Questions on a minibinder for an exonuclease domain protein

The surface that this binder covers brings together the two ends of the target's chain. The flexible first residues lie beside the last helix and the short tail that follows it, and a second helix and its adjoining loop add another edge. The patch is mixed: some of it is greasy or aromatic, some is charged, and some is exposed backbone that can still take part in hydrogen bonds. The target is 3'-5' exonuclease domain-containing protein 2 from Cytophagales, and the binder is a helical minibinder of 63 residues. Every structure and every change in binding described here comes from computation, not from an experiment.

Target sequence: MFPSQIPKEDIKHLPLMKFDGKIHLINTDDELKEAFHVMAKSDFLGFDTETKPTFNKGEYNQTALIQLSTMTDAYIIRVKELGINNHLKNLLEDREVLKIGISIRDDIKELKKLRPFRPGGFIDLNDIAAELGITQIGMRSLSGIFLKGRVSKSQQTSNWESKELTAGQLSYAATDAWICTKIYTMLQQKGYI

Starting binder sequence: SREQQIRDEAAGPRLTREIRRLLRELHKLPKGSPRALAIIAQLEALFAERAPVMQRLREYRKQ

Predicted complex (target, then binder):
């Protein structure tokens, strides 16, 4: 069984989580079409988004990135520039391809502002954690509790709308989605789901 | 086999019900009490039993 909480001090000493698989940066509709055909065959994908931070009260930025990840391949999609095309909309609506995230309610709400869609197959690991008696939620807490790993903050407030995303930004974004995939895989393997 | 699939389809819901029952009781108990520790041990055994059942159930759905 998992602990209900993990002290912040204990998280600091855990190994850093880093995705070491293949990262696919998707800049075009053709690239998204190719990625869709691969992702649509998955039973589940880790899910996260990134948004450029705001500096002034009342400012708003649209979602810059969607990240979708298997255990081996992370797809980083520049949705602010591409929009949500029909392939991506179909994937987000497909109940047979689960999208596994952490604290995803607002992420979905923001994505629907780019294009209306009916979310299908979204699972929030916070809900699974609560069923298991975990009272401390969110990416950092659940990575520490489920995986005994810590999550970098280094790119959290970086400019996700940059023309060229750095290797560090790509690694960070991929890692956050892949952590969700890794948690869900472990929970299935151990019979918690 | 067809026989294994029938057993798994019965076992999955049975194990899930027992796990939910034990989780509800555990949430009401003082942390570290003798009863809570016993329930944790029972839950770990049930999770280990359910893992292969659920894996096979997922595989059946792909066929």
């Amino acid at each position: 069984m998992f602990p209900s909480q993990i002290p912040k001090e204990d998280i600091k000493h855990l190994p850093l989580m880093k995705f070491d698989g293949k990262i696919h940066l998707i800049n075009t509709d053709d690239e998204l079409k190719e990625a869709f055909h691969v992702m649509a065959k998955s039973d589940f994908l880790g899910f996260d988004t990134e948004t450029k931070p705001t500096f002034n009260k009342g400012e708003y930025n649209q979602t810059a990135l969607i990240q979708l990840s298997t255990m081996t391949d992370a797809y980083i999609i520049r949705v602010k520039e591409l929009g949500i095309n029909n392939h991506l909309k179909n994937l987000l609506e497909d109940r047979e391809v689960l999208k596994i995230g952490i604290s995803i309610r607002d992420d979905i709400k923001e994505l629907k502002k780019l294009r209306p869609f009916r979310p299908g197959g979204f699972i929030d690991l916070n809900d699974i954690a609560a069923e298991l008696g975990i009272t401390q939620i969110g990416m950092r807490s659940l990575s520490g509790i489920f995986l005994k790993g810590r999550v970098s903050k280094s790119q959290q407030t970086s400019n996700w709308e940059s023309k060229e995303l750095t290797a560090g930004q790509l690694s960070y974004a991929a890692t956050d989605a892949w952590i969700c995939t890794k948690i869900y895989t472990m929970l299935q393997q151990k019979g918690y789901i | 086999s067809r026989e294994q699939q029938i057993r798994d389809e019965a076992a999955g819901p049975r194990l899930t019900r027992e796990i939910r029952r034990l989780l509800r009781e555990l949430h009401k108990l003082p942390k570290g009490s003798p009863r809570a520790l016993a329930i944790i041990a029972q839950l770990e055994a049930l999770f280990a039993e359910r893992a292969p059942v659920m894996q096979r159930l997922r595989e059946y759905r792909k066929q």

In the starting model, helix 2 of the binder does most of the work. I40, L43, E44 and F47 gather around the target's M1, and F47 also packs against the target's Y192. E44 hydrogen-bonds to Y192 and to the backbone of M1. R50 hydrogen-bonds to the backbone of G191 and Y192, A51 rests on K190, R58 lies against Q188, and K62 forms a salt bridge with D43. This design is the first reference. Each variant below is compared with the reference of the moment, which changes only when a variant replaces it.

What happens to affinity for the target when K62N is introduced into the binder?

Prediction: Affinity falls. In the reference, K62, near the end of helix 2, pairs with the target's D43 in a salt bridge. The model of the variant is too uncertain to show what N62 touches. A likely reason for the drop is that asparagine has no charge to offer an acidic partner. The reference keeps K62.

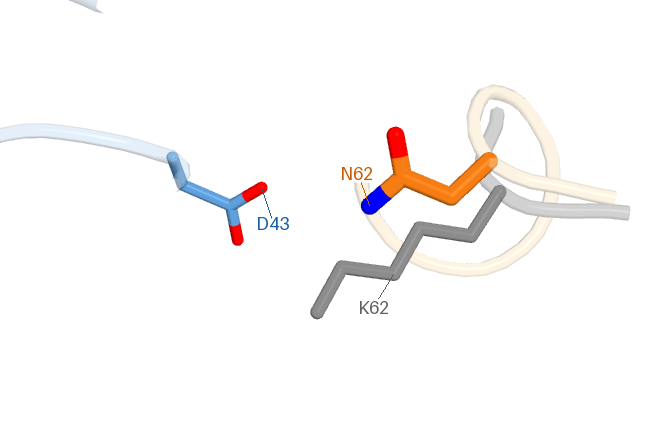
K62N, laid onto the earlier design's pose, with the old side chain in gray, the new one in orange and the target's D43 in blue. Only one of the repeated predictions is pictured each time, with dashes for its possible hydrogen bonds; the text counts only contacts that most of the models share.

So if I introduce K62R, does binding go down?

Prediction: Yes, it is expected to drop. Arginine keeps the positive charge that K62 uses against the target's D43, yet the variant still ranks below the reference, and its modelled pose is not reliable enough to read contacts from. Charge alone therefore seems not to be enough here, and the contacts do not say what else matters. K62 stays.

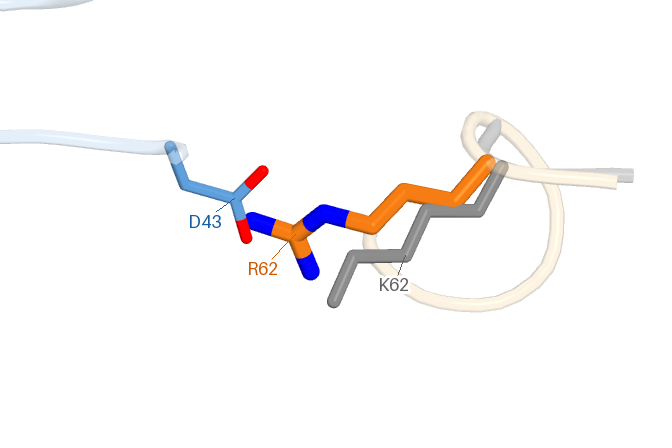
K62R, laid onto the earlier design's pose, beside the target's D43.

Is it true that L26A and E44Q, made together, would leave binding to the target unaffected?

Prediction: No, binding would drop. In the reference, L26 on helix 1 only grazes the target's M1, while E44 on helix 2 hydrogen-bonds to Y192 and to the backbone of M1, and also packs on M1. No dependable contacts can be read for either new residue. A26 is smaller and Q44 has lost its negative charge, so either could contribute, but this variant cannot separate them. Neither edit is kept.

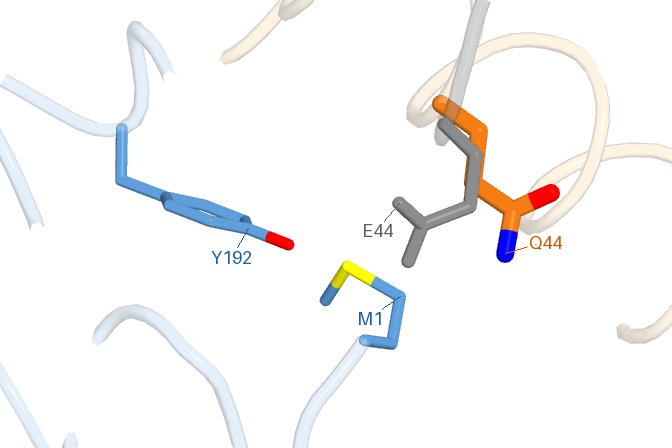
E44Q, one of the two edits in this variant, with the target's M1 and Y192.

Which direction does binding move with L23M and K62A together?

Prediction: Downward. L23 on helix 1 makes only slight contact with the target's M1 and E131, whereas K62 holds the salt bridge with D43. The variant's pose is too unsure to show what replaces them. Alanine cannot form a salt bridge, which may well be part of the cause, but the share due to L23M is unknown. The reference is unchanged.

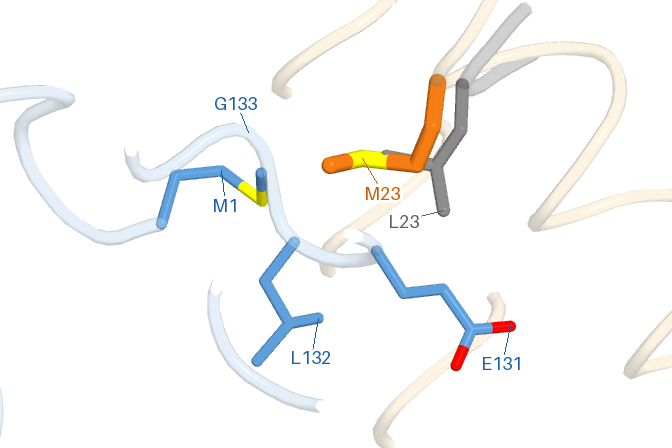
L23M, one of the two edits in this variant, with the target's M1, E131, L132 and G133.

What happens to affinity for the target when F47D is introduced into the binder?

Prediction: Affinity falls. F47 sits in the middle of helix 2 and packs on the target's M1 and Y192. With D47, the model gives no trustworthy view of the interface. The probable reason is that a small, charged side chain is a poor substitute for a large aromatic one beside a methionine and a tyrosine. F47 stays in the reference.

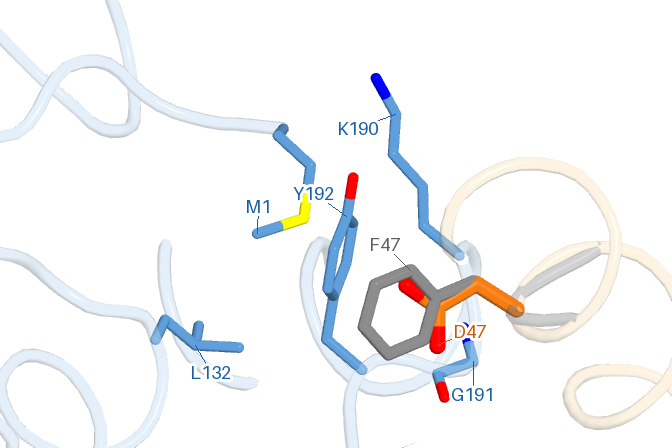
F47D, laid onto the earlier design's pose, with the target's M1, L132, K190, G191 and Y192.

So if I introduce L26I, does binding go down?

Prediction: No, it is expected to hold about steady. L26 has only a light touch on the target's M1, and I26 makes no lasting contact with the target at all. Leucine and isoleucine are both greasy and equal in size, and there was little contact to lose, which probably explains the flat result. With no gain, the edit is not carried forward.

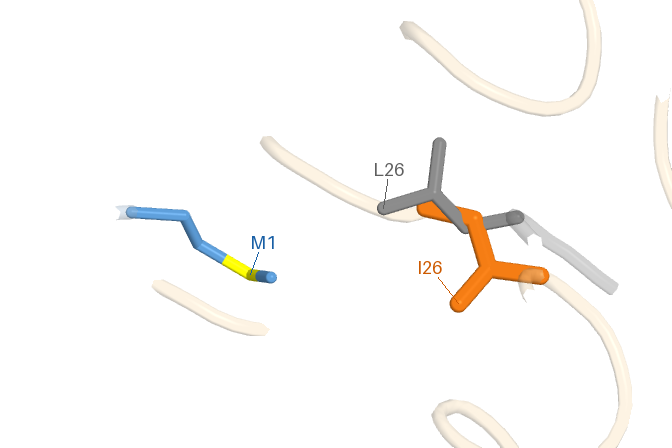
L26I on helix 1, with the target's M1.

Is it true that R58E would leave binding to the target unaffected?

Prediction: No, binding would drop, and by a large margin. R58, toward the end of helix 2, packs against the target's Q188. No firm contacts can be assigned to E58. The edit replaces a positive charge with a negative one, which may be what this part of the surface tolerates poorly. Still, losing one contact with Q188 does not fully account for so large a fall. R58 remains.

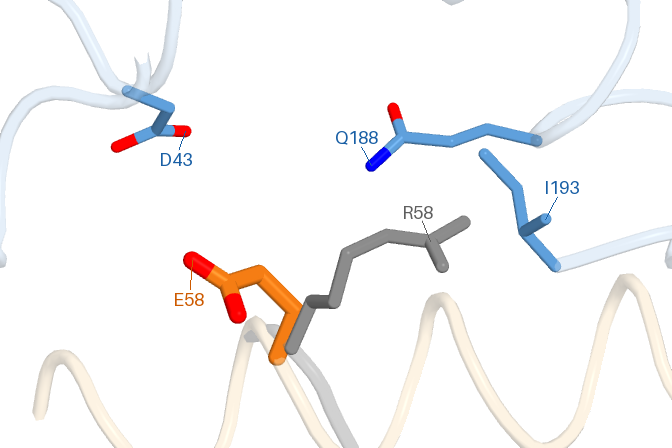
R58E, laid onto the earlier design's pose, with the target's D43, Q188 and I193.

Which direction does binding move with H27K?

Prediction: Upward, and by a large margin. H27, near the end of helix 1, merely brushes the target's A130, E131, L132 and G133. K27 hydrogen-bonds to the backbone of A130 and packs on E131. A longer, positively charged side chain plausibly suits a spot with an acidic residue and an available backbone. H27K is carried forward, and the design containing it becomes the reference.

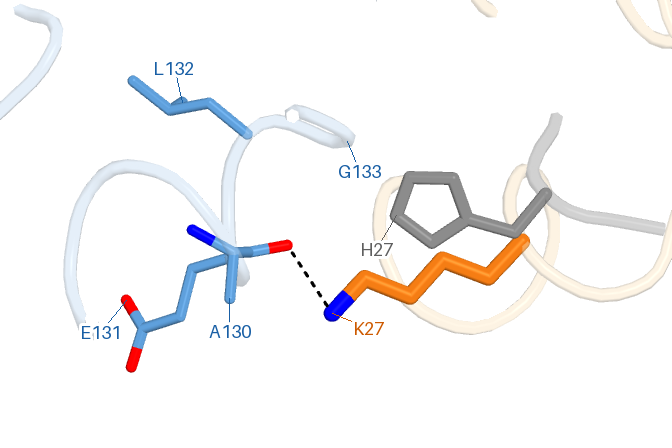
H27K on helix 1, with the target's A130, E131, L132 and G133.

What happens to affinity for the target when A45P is introduced into the binder?

Prediction: Affinity rises. The contacts do not explain why. Position 45, on helix 2, has no lasting contact with the target either before or after the edit, and the neighboring E44 even loses its hydrogen bond to the target's Y192. Any benefit must come from something the contact list does not show. A45P joins H27K in the new reference.

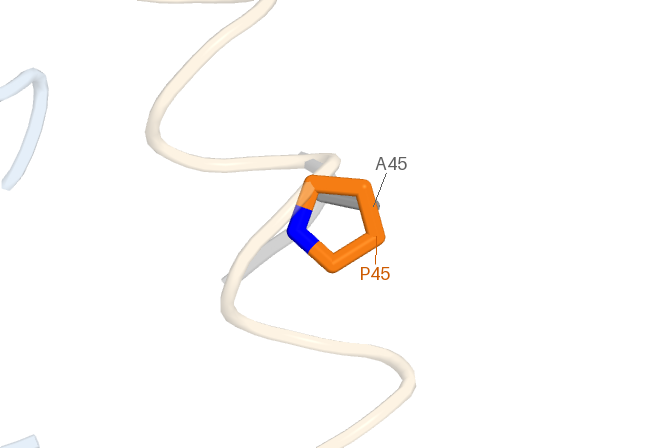
A45P on helix 2, where no target residue is close enough to be drawn.

So if I introduce K27F, does binding go down?

Prediction: Yes, it is expected to drop. K27 in the reference hydrogen-bonds to the backbone of the target's A130 and packs on E131. F27 gives up both and packs on G133 instead. Phenylalanine's side chain can neither hydrogen-bond nor carry a charge, so the new contact probably does not make up for the lost ones. K27 is kept.

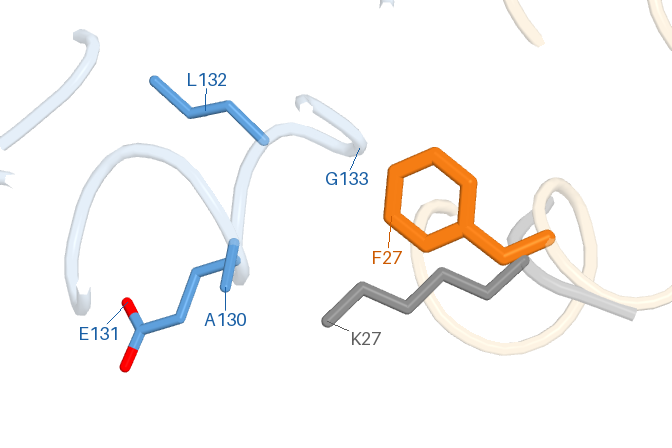
K27F on helix 1, with the target's A130, E131, L132 and G133.

Is it true that K31E and M54N, made together, would leave binding to the target unaffected?

Prediction: No, binding would rise. In the loop between the helices, K31 packs on the target's S4, while E31 hydrogen-bonds to it. On helix 2, M54 scarcely meets the target's I193, while N54 hydrogen-bonds to its backbone. K27 also gains packing on G133. Both edits put a polar group where it finds a polar partner, which may be the reason, but their separate shares are unknown. Both are carried forward into a new reference, alongside H27K and A45P.

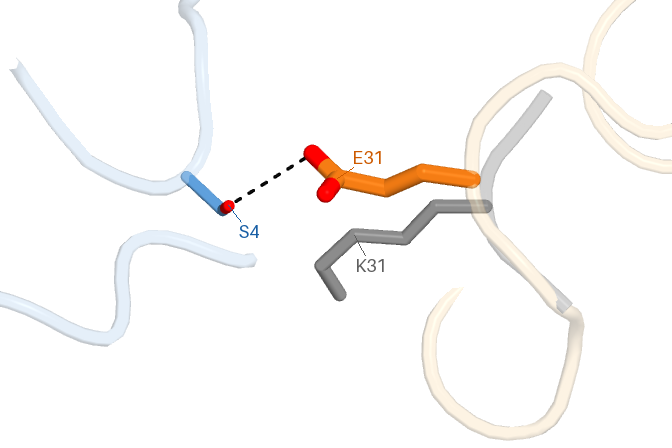
K31E, one of the two edits in this variant, with the target's S4.

Which direction does binding move with N54V?

Prediction: Downward. N54 hydrogen-bonds to the backbone of the target's I193, and V54 has only a faint contact with that residue. R50 now packs on I193, but this does not rescue the variant. Valine's side chain cannot hydrogen-bond, which is the likely reason. N54 stays.

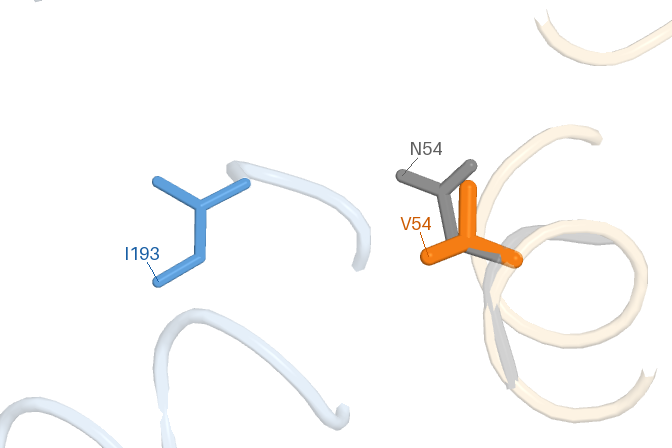
N54V on helix 2, with the target's I193.

What happens to affinity for the target when A51K is introduced into the binder?

Prediction: Affinity falls, and by a large margin. A51, on helix 2, packs on the target's K190. K51 instead packs on Q189 and hydrogen-bonds to its backbone. The variant therefore gains a hydrogen bond and still does much worse. A plausible reason is that a long, positively charged side chain is unwelcome where a small one had rested against a lysine. A51 is kept.

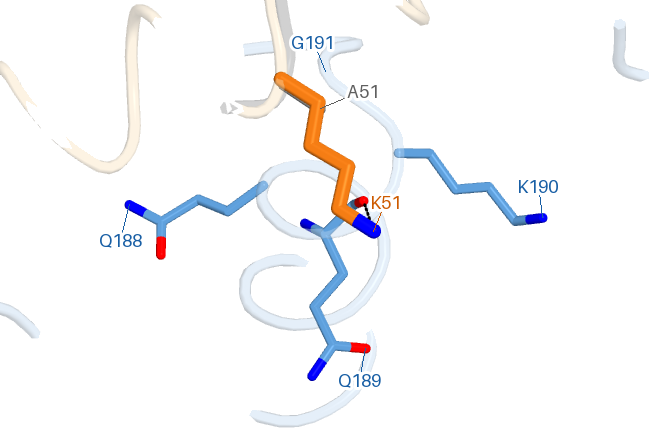
A51K on helix 2, with the target's Q188, Q189, K190 and G191.

So if I introduce I40K, does binding go down?

Prediction: No, it is expected to hold about steady. I40, early in helix 2, packs on the target's M1, and so does K40. K27 also picks up packing on E131. Lysine has a long hydrocarbon stretch that can lie against a methionine, which may be why little changes. The reference keeps I40.

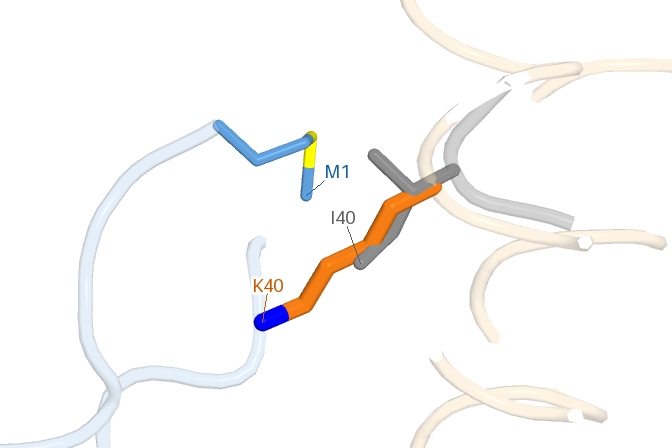
I40K on helix 2, with the target's M1.

Is it true that F47E would leave binding to the target unaffected?

Prediction: No, binding would drop, and by a large margin. F47 in the current reference packs on the target's M1, G191 and Y192. The interface of the E47 model is too uncertain to interpret. As with F47D, an acidic side chain replaces an aromatic one, and the loss of that greasy surface is the likely cause. F47 stays.

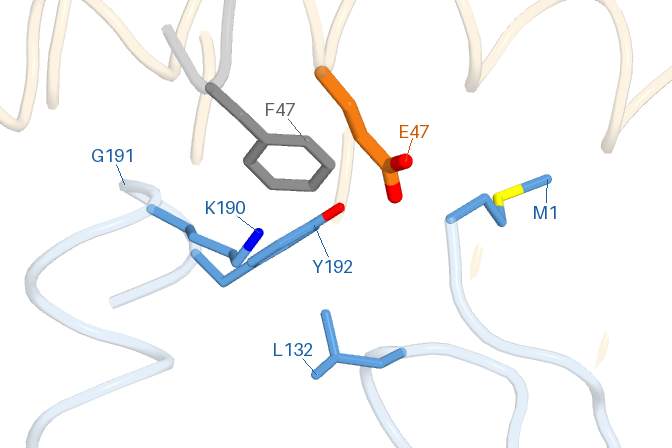
F47E on helix 2, with the target's M1, L132, K190, G191 and Y192.

The best design overall is therefore the starting binder with H27K, A45P, K31E and M54N. It is predicted to bind far better than the start.

Final binder sequence: SREQQIRDEAAGPRLTREIRRLLRELKKLPEGSPRALAIIAQLEPLFAERAPVNQRLREYRKQ

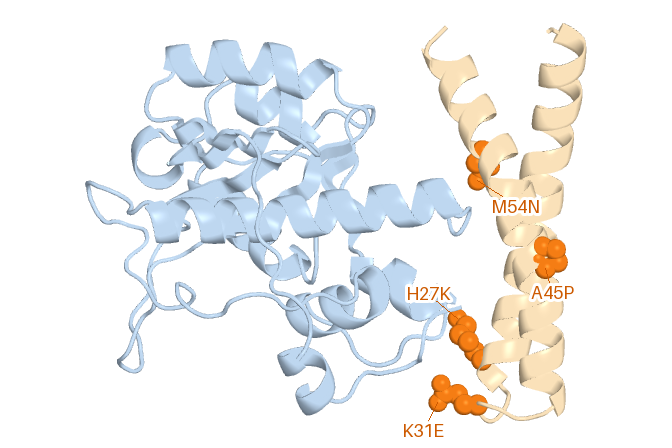
The whole final complex, with the target in pale blue, the binder in pale orange and the side chains that differ from the start as orange spheres.

What does this target want from a binder? At its two chain ends, the predictions favor an aromatic residue at position 47, packed on M1, G191 and Y192; both acidic replacements lose. Position 51 favors a small residue beside K190, and the long, charged lysine tried there is strongly disfavored. Position 58 favors arginine near Q188, and a negative charge there should be avoided. Position 62 favors lysine facing D43: arginine and asparagine each do worse alone, and alanine does worse alongside L23M.

Along the other edge, position 27 favors lysine, which reaches the backbone of A130, over both histidine and phenylalanine. Position 54 favors asparagine over valine, in keeping with its hydrogen bond to the backbone of I193. Its advantage over methionine was seen only together with K31E, so glutamate at 31, facing S4, is a reasonable but unisolated choice. R50, never varied, hydrogen-bonds to the backbone of G191 and Y192 in the final model, and is sensibly left alone.

Some positions are more forgiving or less clear. Position 40 accepts isoleucine or lysine against M1, and position 26 accepts leucine or isoleucine. E44 was changed only together with L26, so its own value remains open. Proline at 45 is favored for reasons the contacts do not reveal, so it is a result to note for this binder rather than a general rule about helices. The broader lesson is to match each side chain to its surroundings, and not to count a new contact as a gain by itself: K27F and A51K both form new ones and are still predicted to bind less well.